Mutations in a minibinder against a Ham1 family protein

The target is a Ham1 family protein from Bacillota, possibly a single domain of it. Its binding site is mostly helical, bordered by a strand and loops, and mixes nonpolar, polar and charged side chains.

Target sequence: MDILVGTTNRNKVLSVESYLKGYAVNILTPDDLGLQVQIDENGKTPIENAKIKALAYYRASHIPTVAFDSGLYFLDLDDEDVRQPKTHVRRVHGKTLSDEEMIAYYGKLASQFEGRLLAAYRNGCCVVYDEKHIYTYMDNKETARAFAFYLCDKPHKLRTPGWPLDSISIDARSMKYFHDLEKDGDDVSRENSEPKEDAQQLHDYAFLRSFCIKAFHLQ

Starting binder, 91 residues: MSELEKALKQAFKEAKNLDDFEERLEKIKAKYGVGEGKGKKLIQLFQFYHLFSNGNEDLGLNDEPLTEEDKKEIEKHKKMVLDAVDKVISQ

The two are predicted to dock like this:
């Protein structure tokens, strides 16, 4: 069975290959098919954006397609609270924020929570098996708490261009800024953990893999 | 296995909930010293394992009841978490 991974992100392709190892599948990418599809990811939620991508690639190829997106959620707020960034982390009120504007905006939000705004990224996934069989998945809120961090109202002096929120992100266990995390895998904002010991990767292997197997009718 | 490793493994197995595990972990850190990275990894693994044990995280599609195969997959994933805990403890 041919399966299209509707992304240019190699790490997502490798993840799907790992999830479906041992199944009679042929994993394809847009590059393998020479596909150039214009995708306008205007969705507010990770599920909406994943669905937009999966449908666009499915319709261009007629191959069952999986796509992903993620969003930032404040876990002490209702998911539909107007303050939720979701997939629009950098785009606020129709404006694309600079790195410093993001630090200021989210720092001000964190001040409303005494400088401890509990936040997490949540995965969304969509499989388009065909036009009549479209399945979605999203990380639930309780699972996301296991990987949560705090946004704070007092920025660190260090800056990482393109990752402005690292300057106001605090590890919820150590209460250290992400910029101050030491060796031995203390950096939780980056992809540096060993796959088999990382709770996030164990979670995704359990839930995203199960979702993909069932949504592609491989069980 | 070191006294630190024994203490961490016992705390993971015996803790009733996250608050209990964190309290046990603080005592172990005070007695032996535990790196913040190792402690964080163990807390994340404990929370994930506990979701399977108490909430029956649904591996089904579209709210369908858990099958016997789903229940077997849940136990397999719980074992994978425990194997990861053993590796983190031994680091």
């Amino acid at each position: 069975m041919d399966i299209l991974v509707g992304t240019t992100n190699r790490n997502k392709v490798l993840s799907v290959e790992s999830y479906l190892k041992g199944y009679a599948v042929n994993i394809l990418t847009p590059d393998d098919l020479g596909l150039q599809v214009q995708i306008d990811e205007n969705g507010k939620t990770p599920i909406e954006n994943a669905k937009i991508k999966a449908l666009a690639y499915y319709r261009a190829s007629h191959i069952p397609t999986v796509a992903f997106d993620s969003g930032l959620y404040f876990l002490d707020l209702d998911d539909e609270d107007v303050r939720q960034p979701k997939t629009h982390v950098r785009r606020v009120h129709g404006k694309t924020l600079s790195d410093e504007e993001m630090i200021a905006y989210y720092g001000k939000l964190a001040s409303q929570f005494e400088g401890r705004l509990l936040a997490a990224y949540r995965n969304g996934c969509c499989v388009v098996y065909d036009e009549k069989h479209i399945y979605t998945y999203m990380d639930n809120k309780e699972t996301a708490r296991a990987f949560a961090f705090y946004l704070c109202d007092k920025p660190h002096k260090l800056r990482t261009p393109g990752w402005p929120l690292d300057s106001i992100s605090i590890d919820a266990r150590s209460m250290k800024y992400f910029h101050d995390l030491e060796k031995d895998g203390d950096d939780v904002s980056r992809e540096n953990s060993e796959p088999k010991e990382d709770a996030q990767q164990l979670h995704d292997y359990a839930f995203l893999r199960s979702f993909c197997i069932k949504a592609f009718h491989l069980q | 296995m070191s006294e630190l490793e024994k203490a961490l493994k016992q705390a993971f197995k015996e803790a009733k909930n996250l608050d209990d595990f964190e309290e046990r972990l603080e005592k172990i850190k005070a007695k032996y010293g535990v790196g913040e990275g190792k402690g964080k990894k163990l807390i994340q693994l404990f929370q994930f394992y506990h979701l399977f044990s108490n909430g029956n995280e649904d591996l089904g599609l579209n709210d369908e009841p858990l099958t016997e195969e789903d229940k077997k997959e849940i136990e397999k994933h719980k074992k994978m978490v425990l194997d990861a805990v053993d590796k983190v403890i031994s680091q």

All structures and binding outcomes here are computed predictions, not measurements. Each mutant is compared with the parent sequence, meaning the best design so far, and mutations are always in the binder.

1. Binder Q47, in helix 3, rests against target A146. Does Q47→A tend to improve or spoil binding? Prediction: It tends to improve it, and this mutant becomes the parent sequence. A47 only grazes target A146, but binder Q44 now meets target F147 and binder F48 meets target A206. Binder K76 also ends its close approach to the like-charged target R209, while binder K40 loses its packing against target D171. The smaller side chain may let helix 3 settle more comfortably.

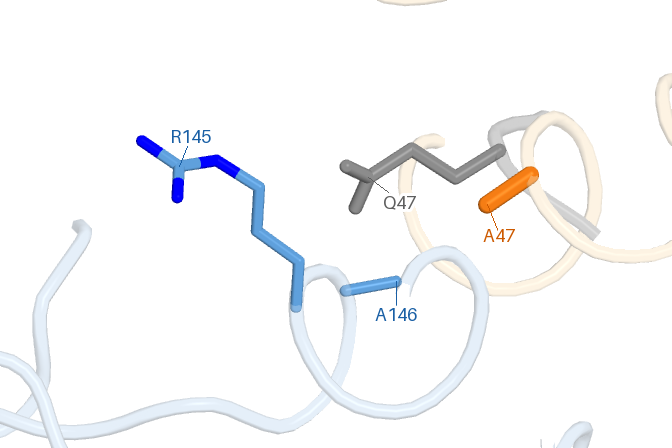
Q47→A near target R145 and A146, with the old side chain gray, the new one orange and target residues blue. The close-ups each come from a single predicted structure, whose polar contacts are dashed; the text counts only contacts that most of the models share.

2. Binder loop residue L61 nestles among target Y135, F211 and K214, and binder D70, in helix 4, forms a salt bridge with that lysine. In which direction does L61→F + D70→E shift affinity? Prediction: Downward; affinity likely drops sharply. The binder cannot be placed reliably, so its new contacts are unknown. A rigid ring may fit poorly in the leucine's space, although the longer acid could contribute.

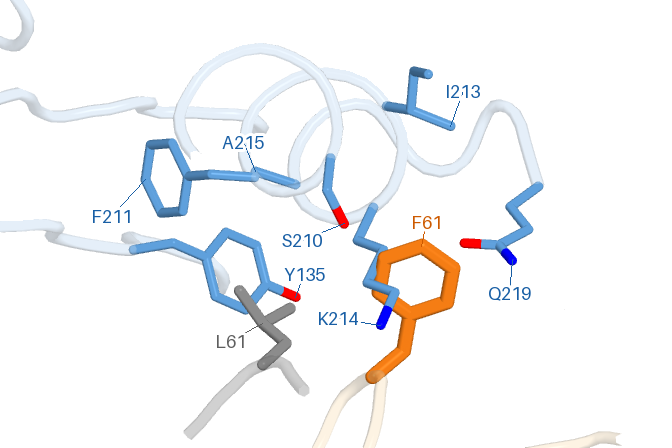
L61→F laid onto the parent's pose, near target Y135, F211, K214 and A215.

3. In binder helix 3, I43 lies against target R173 and L45 against target A199. Could I43→D + L45→M weaken the interaction, or might it strengthen it? Prediction: It likely weakens it greatly. D43 forms a salt bridge with target R173, and M45 still touches target A199. Binder F48 trades target A206 for T143 and F147, and binder Q91 loses a hydrogen bond to target E197. The new charge pair seems unable to offset the altered packing, but this mutant alone cannot apportion the blame.

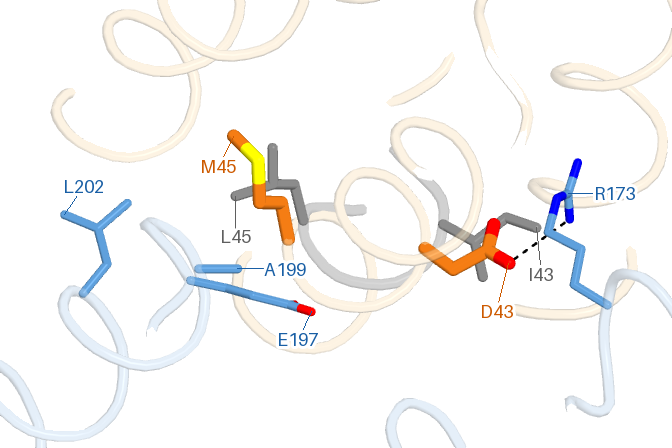
I43→D + L45→M with target R173, E197, A199 and L202.

4. Binder E22, in helix 2, has no lasting target contact, whereas binder L61 touches target Y135, F211 and K214. Does E22→W + L61→P raise, lower or preserve binding? Prediction: It lowers it greatly. No dependable arrangement of the complex emerges. Proline probably removes much of the leucine's packing and constrains the loop, though the bulky tryptophan may also matter.

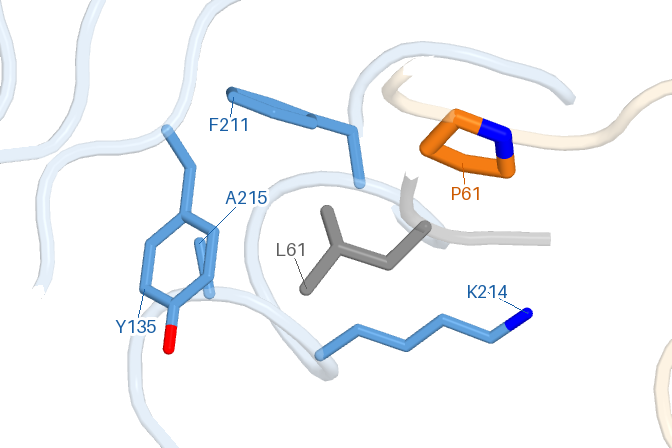
L61→P with target Y135, F211, K214 and A215.

5. Binder E36, in helix 3, contacts target S174, and binder loop residue E57 just brushes target F207. Would E36→L + E57→L tend to improve or spoil binding? Prediction: It seems to do neither, so the parent sequence is kept. L36 still contacts target S174, and L57 sits more fully against target F207. Binder L51 exchanges that ring for target E142 and T143, while binder L59 gains target S210. Gains and losses may roughly cancel.

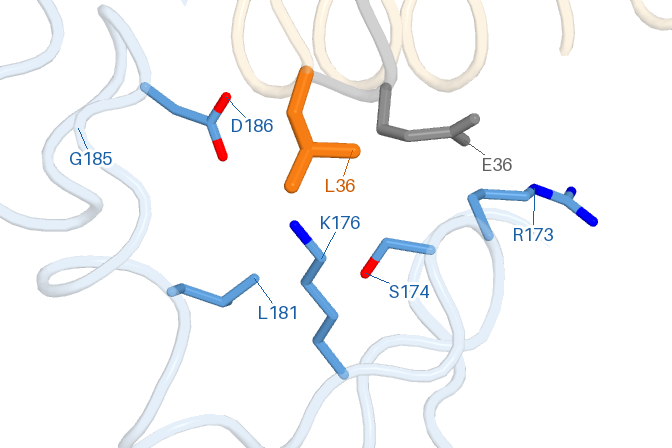
E36→L with target R173, S174, K176 and D186.

6. Binder L45 sits against target A199. Which way does L45→M alone shift affinity? Prediction: Downward; affinity likely falls steeply. The binding geometry becomes uncertain, leaving no contacts to explain the loss. Both side chains are nonpolar, so leucine's compact, branched shape may be what counts. This mutation could by itself account for the result of mutant 3.

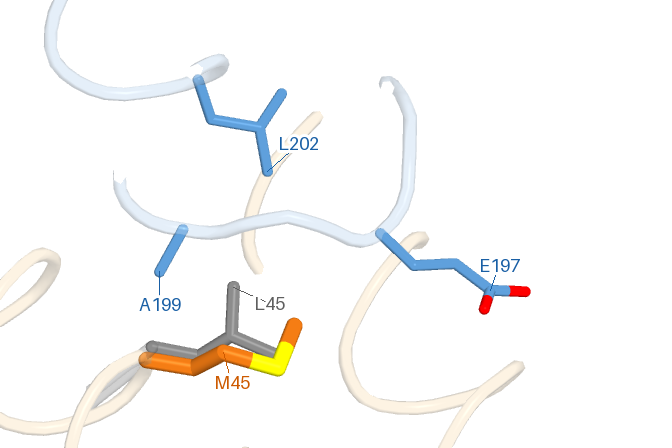
L45→M laid onto the parent's pose, near target E197, A199 and L202.

7. Binder D70 pairs with the positive charge of target K214. Could D70→E alone weaken the interaction, or might it strengthen it? Prediction: It likely weakens it. E70 keeps the salt bridge, but the backbone hydrogen bond from binder L59 to target K214 disappears. The extra methylene may disturb the geometry around that lysine. The loss is smaller than in mutant 2, suggesting that L61→F adds harm there.

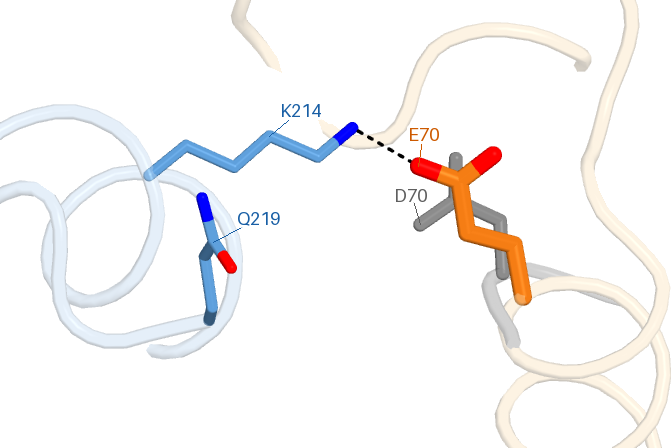
D70→E with target K214 and Q219.

8. Binder G37, in helix 3, makes no consistent contact in the parent sequence, while binder L61 lies against target Y135, F211 and K214. Does G37→A + L61→Y raise, lower or preserve binding? Prediction: It lowers it. A37 skims target E182, and Y61 keeps target F211 and K214 but loses Y135. Binder L59 loses its backbone hydrogen bond to target K214, and binder K76 again approaches target R209. Leucine seems to fit this patch better than a ring does, although position 61 is not changed alone.

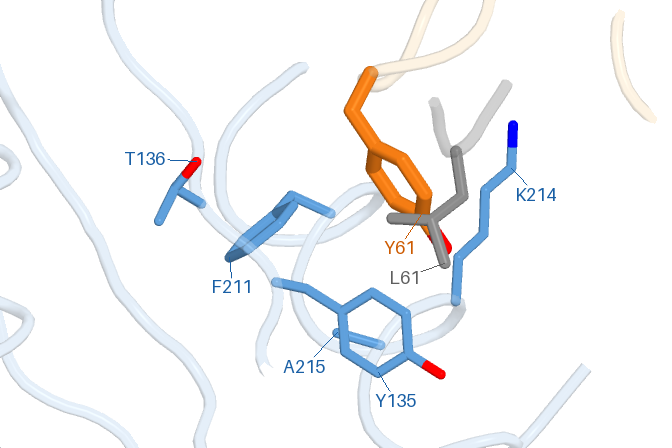
L61→Y with target Y135, F211, K214 and A215.

9. In binder helix 4, E69 lightly touches target Q219 and E73 forms a salt bridge with target R209. Does E69→L + E73→A tend to improve or spoil binding? Prediction: It tends to spoil it badly. The binder has no trustworthy placement on the target. Removing two acids probably costs attraction to the positive surface around target R209, but their separate effects are unknown.

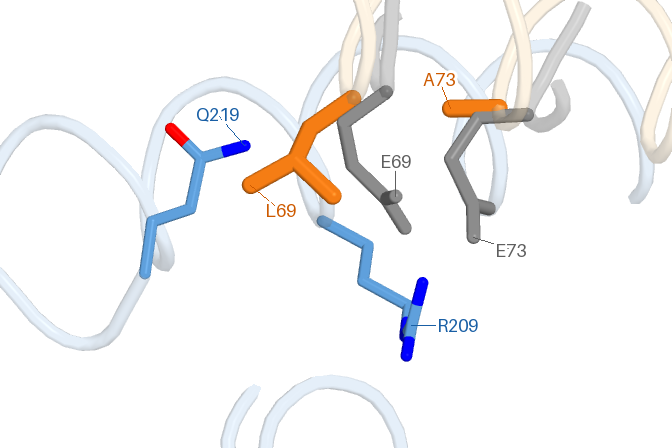
E69→L + E73→A with target R209 and Q219.

10. Binder F48, in helix 3, contacts target L202, H203, A206 and F207. Binder loop residue L59 also touches target F207 and makes a backbone hydrogen bond to target K214. In which direction does F48→Y + L59→V shift affinity? Prediction: Downward; affinity likely drops a long way. The modelled complex is too uncertain to read. Tyrosine may push a hydroxyl into a largely nonpolar patch, and valine may be too short to reach target F207.

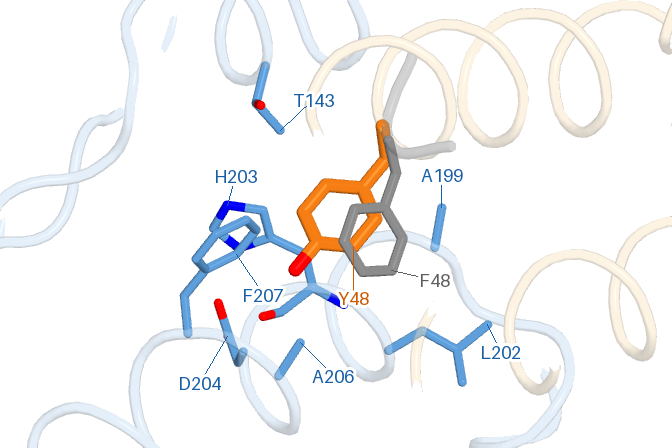
F48→Y laid onto the parent's pose, near target L202, H203, A206 and F207.

11. Binder E36 and I43 lie along a target loop, touching its S174 and R173 respectively. Could E36→F + I43→K weaken the interaction, or might it strengthen it? Prediction: It likely weakens it severely. No reliable binding mode is found. Removing an acid and adding a lysine near target R173 plausibly creates repulsion, though the bulk of phenylalanine could also interfere.

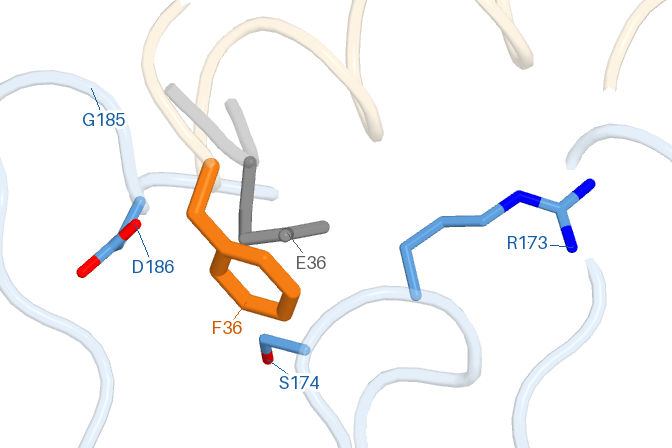
E36→F laid onto the parent's pose, near target R173, S174, G185 and D186.

12. Binder F52, in helix 3, covers target A206 and F207. Does F52→V raise, lower or preserve binding? Prediction: It lowers it greatly. V52 keeps target F207 but no longer reaches A206, and binder K76 comes close to target R209. Valine is probably too short to fill this space, and its branching next to the backbone suits a helix poorly.

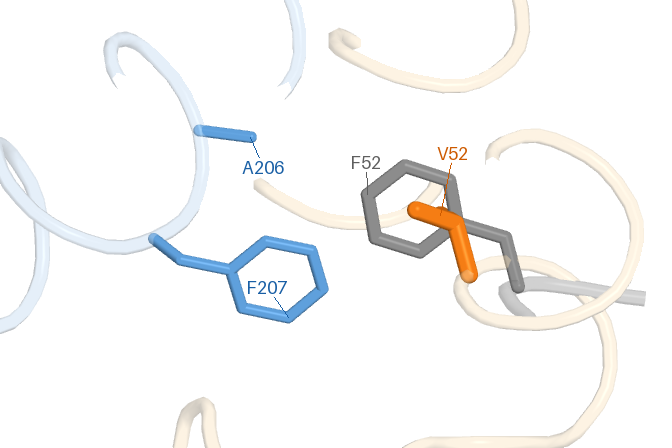
F52→V with target A206 and F207.

13. Binder F48 contacts target L202, H203, A206 and F207, and binder L51, one helical turn along, also touches target F207. Would F48→I + L51→Q tend to improve or spoil binding? Prediction: It tends to improve it greatly, and both mutations join Q47→A in the parent sequence. I48 fits against target F147, H203 and F207. Q51 retains target F207, reaches N140 and hydrogen bonds to T143. Binder Q44, A47 and E69 gain contacts, while binder L45 and L59 lose some. A smaller nonpolar residue may let the helix reseat while glutamine matches the polar edge of the patch, but neither can be credited alone.

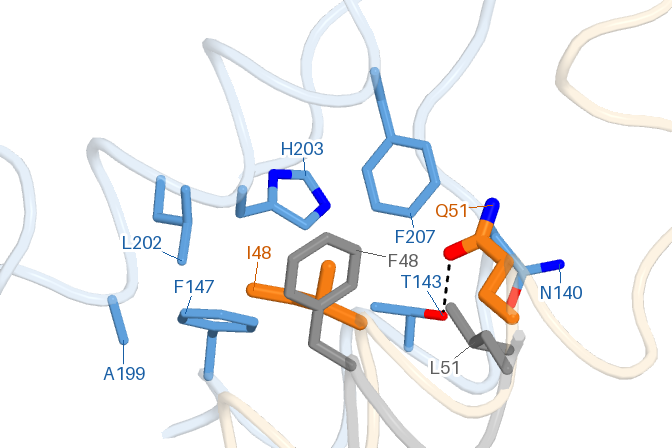
F48→I + L51→Q with target N140, T143, F147, H203 and F207.

14. In binder helix 3, G39 has no persistent target contact and F52 rests on target A206 and F207. Which way does G39→L + F52→L shift affinity? Prediction: Upward; affinity likely rises, and this mutant becomes the parent sequence. L39 lies against target R173, as binder E36 now does. Unlike valine, L52 reaches both target A206 and F207. Binder L45 and L59 regain packing, while binder D70 and H77 lose some contacts. Covering the arginine's aliphatic stem may supply the gain, although the two mutations are not separated.

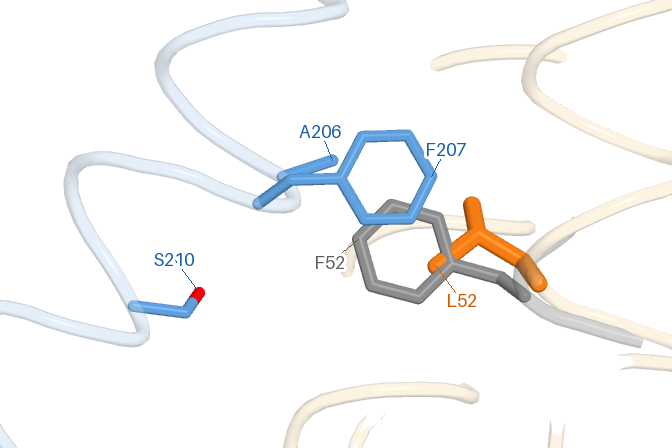
F52→L with target A206, F207 and S210.

15. Binder E36 now forms a salt bridge with target R173, and binder L45 touches target A199. Could E36→L + L45→Y weaken the interaction, or might it strengthen it? Prediction: It likely weakens it greatly. L36 touches target R173 without the charge pair, and Y45 contacts target A199 and L202. Target R173 also loses its salt bridge with binder E26 and its packing with binder L39. New salt bridges, from binder E22 to target R173 and binder E69 to target R209, apparently fail to compensate. Both the lost acid and tyrosine's bulk may contribute.

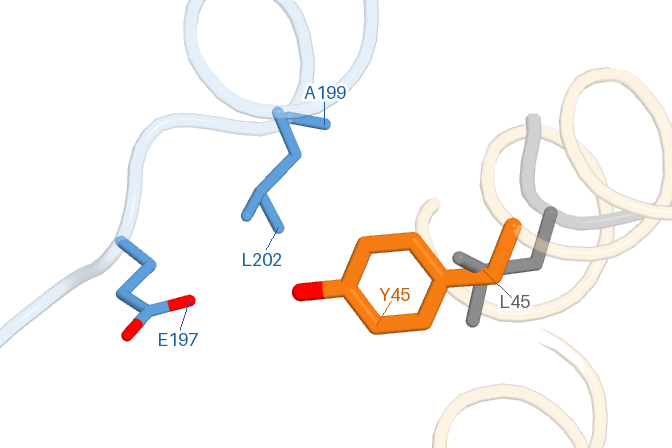
L45→Y with target E197, A199 and L202.

The best design overall is mutant 14, which carries G39→L + Q47→A + F48→I + L51→Q + F52→L. It is predicted to bind far better than the starting binder, and its interface is modelled with confidence.

Final sequence: MSELEKALKQAFKEAKNLDDFEERLEKIKAKYGVGEGKLKKLIQLFAIYHQLSNGNEDLGLNDEPLTEEDKKEIEKHKKMVLDAVDKVISQ

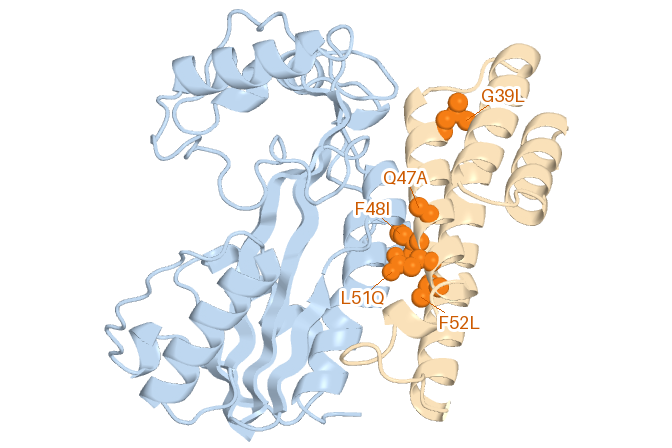
The whole final complex, with the target pale blue, the binder pale orange and side chains that differ from the start as orange spheres.

The predictions favor a binder whose helix 3 fits closely against the target helix running from A199 to F207. That means leucine at binder position 45, a nonpolar side chain with leucine's reach at 52, and a small alanine at 47. Isoleucine at binder position 48 is favored together with glutamine at 51, which hydrogen bonds to target T143.

Around this core, the predictions favor binder L61 against target Y135 and F211, and binder L39 and I43 against target R173, with binder acids E26 and E36 balancing that arginine's charge. In binder helix 4, they favor aspartate over glutamate at 70 and keeping the acidic pair at 69 and 73.

The binder changes most clearly disfavored are methionine at 45 and valine at 52. Evidence from paired mutations also argues against aromatic residues or proline at 61, either charge at 43, tyrosine at 45, and tyrosine at 48 combined with valine at 59.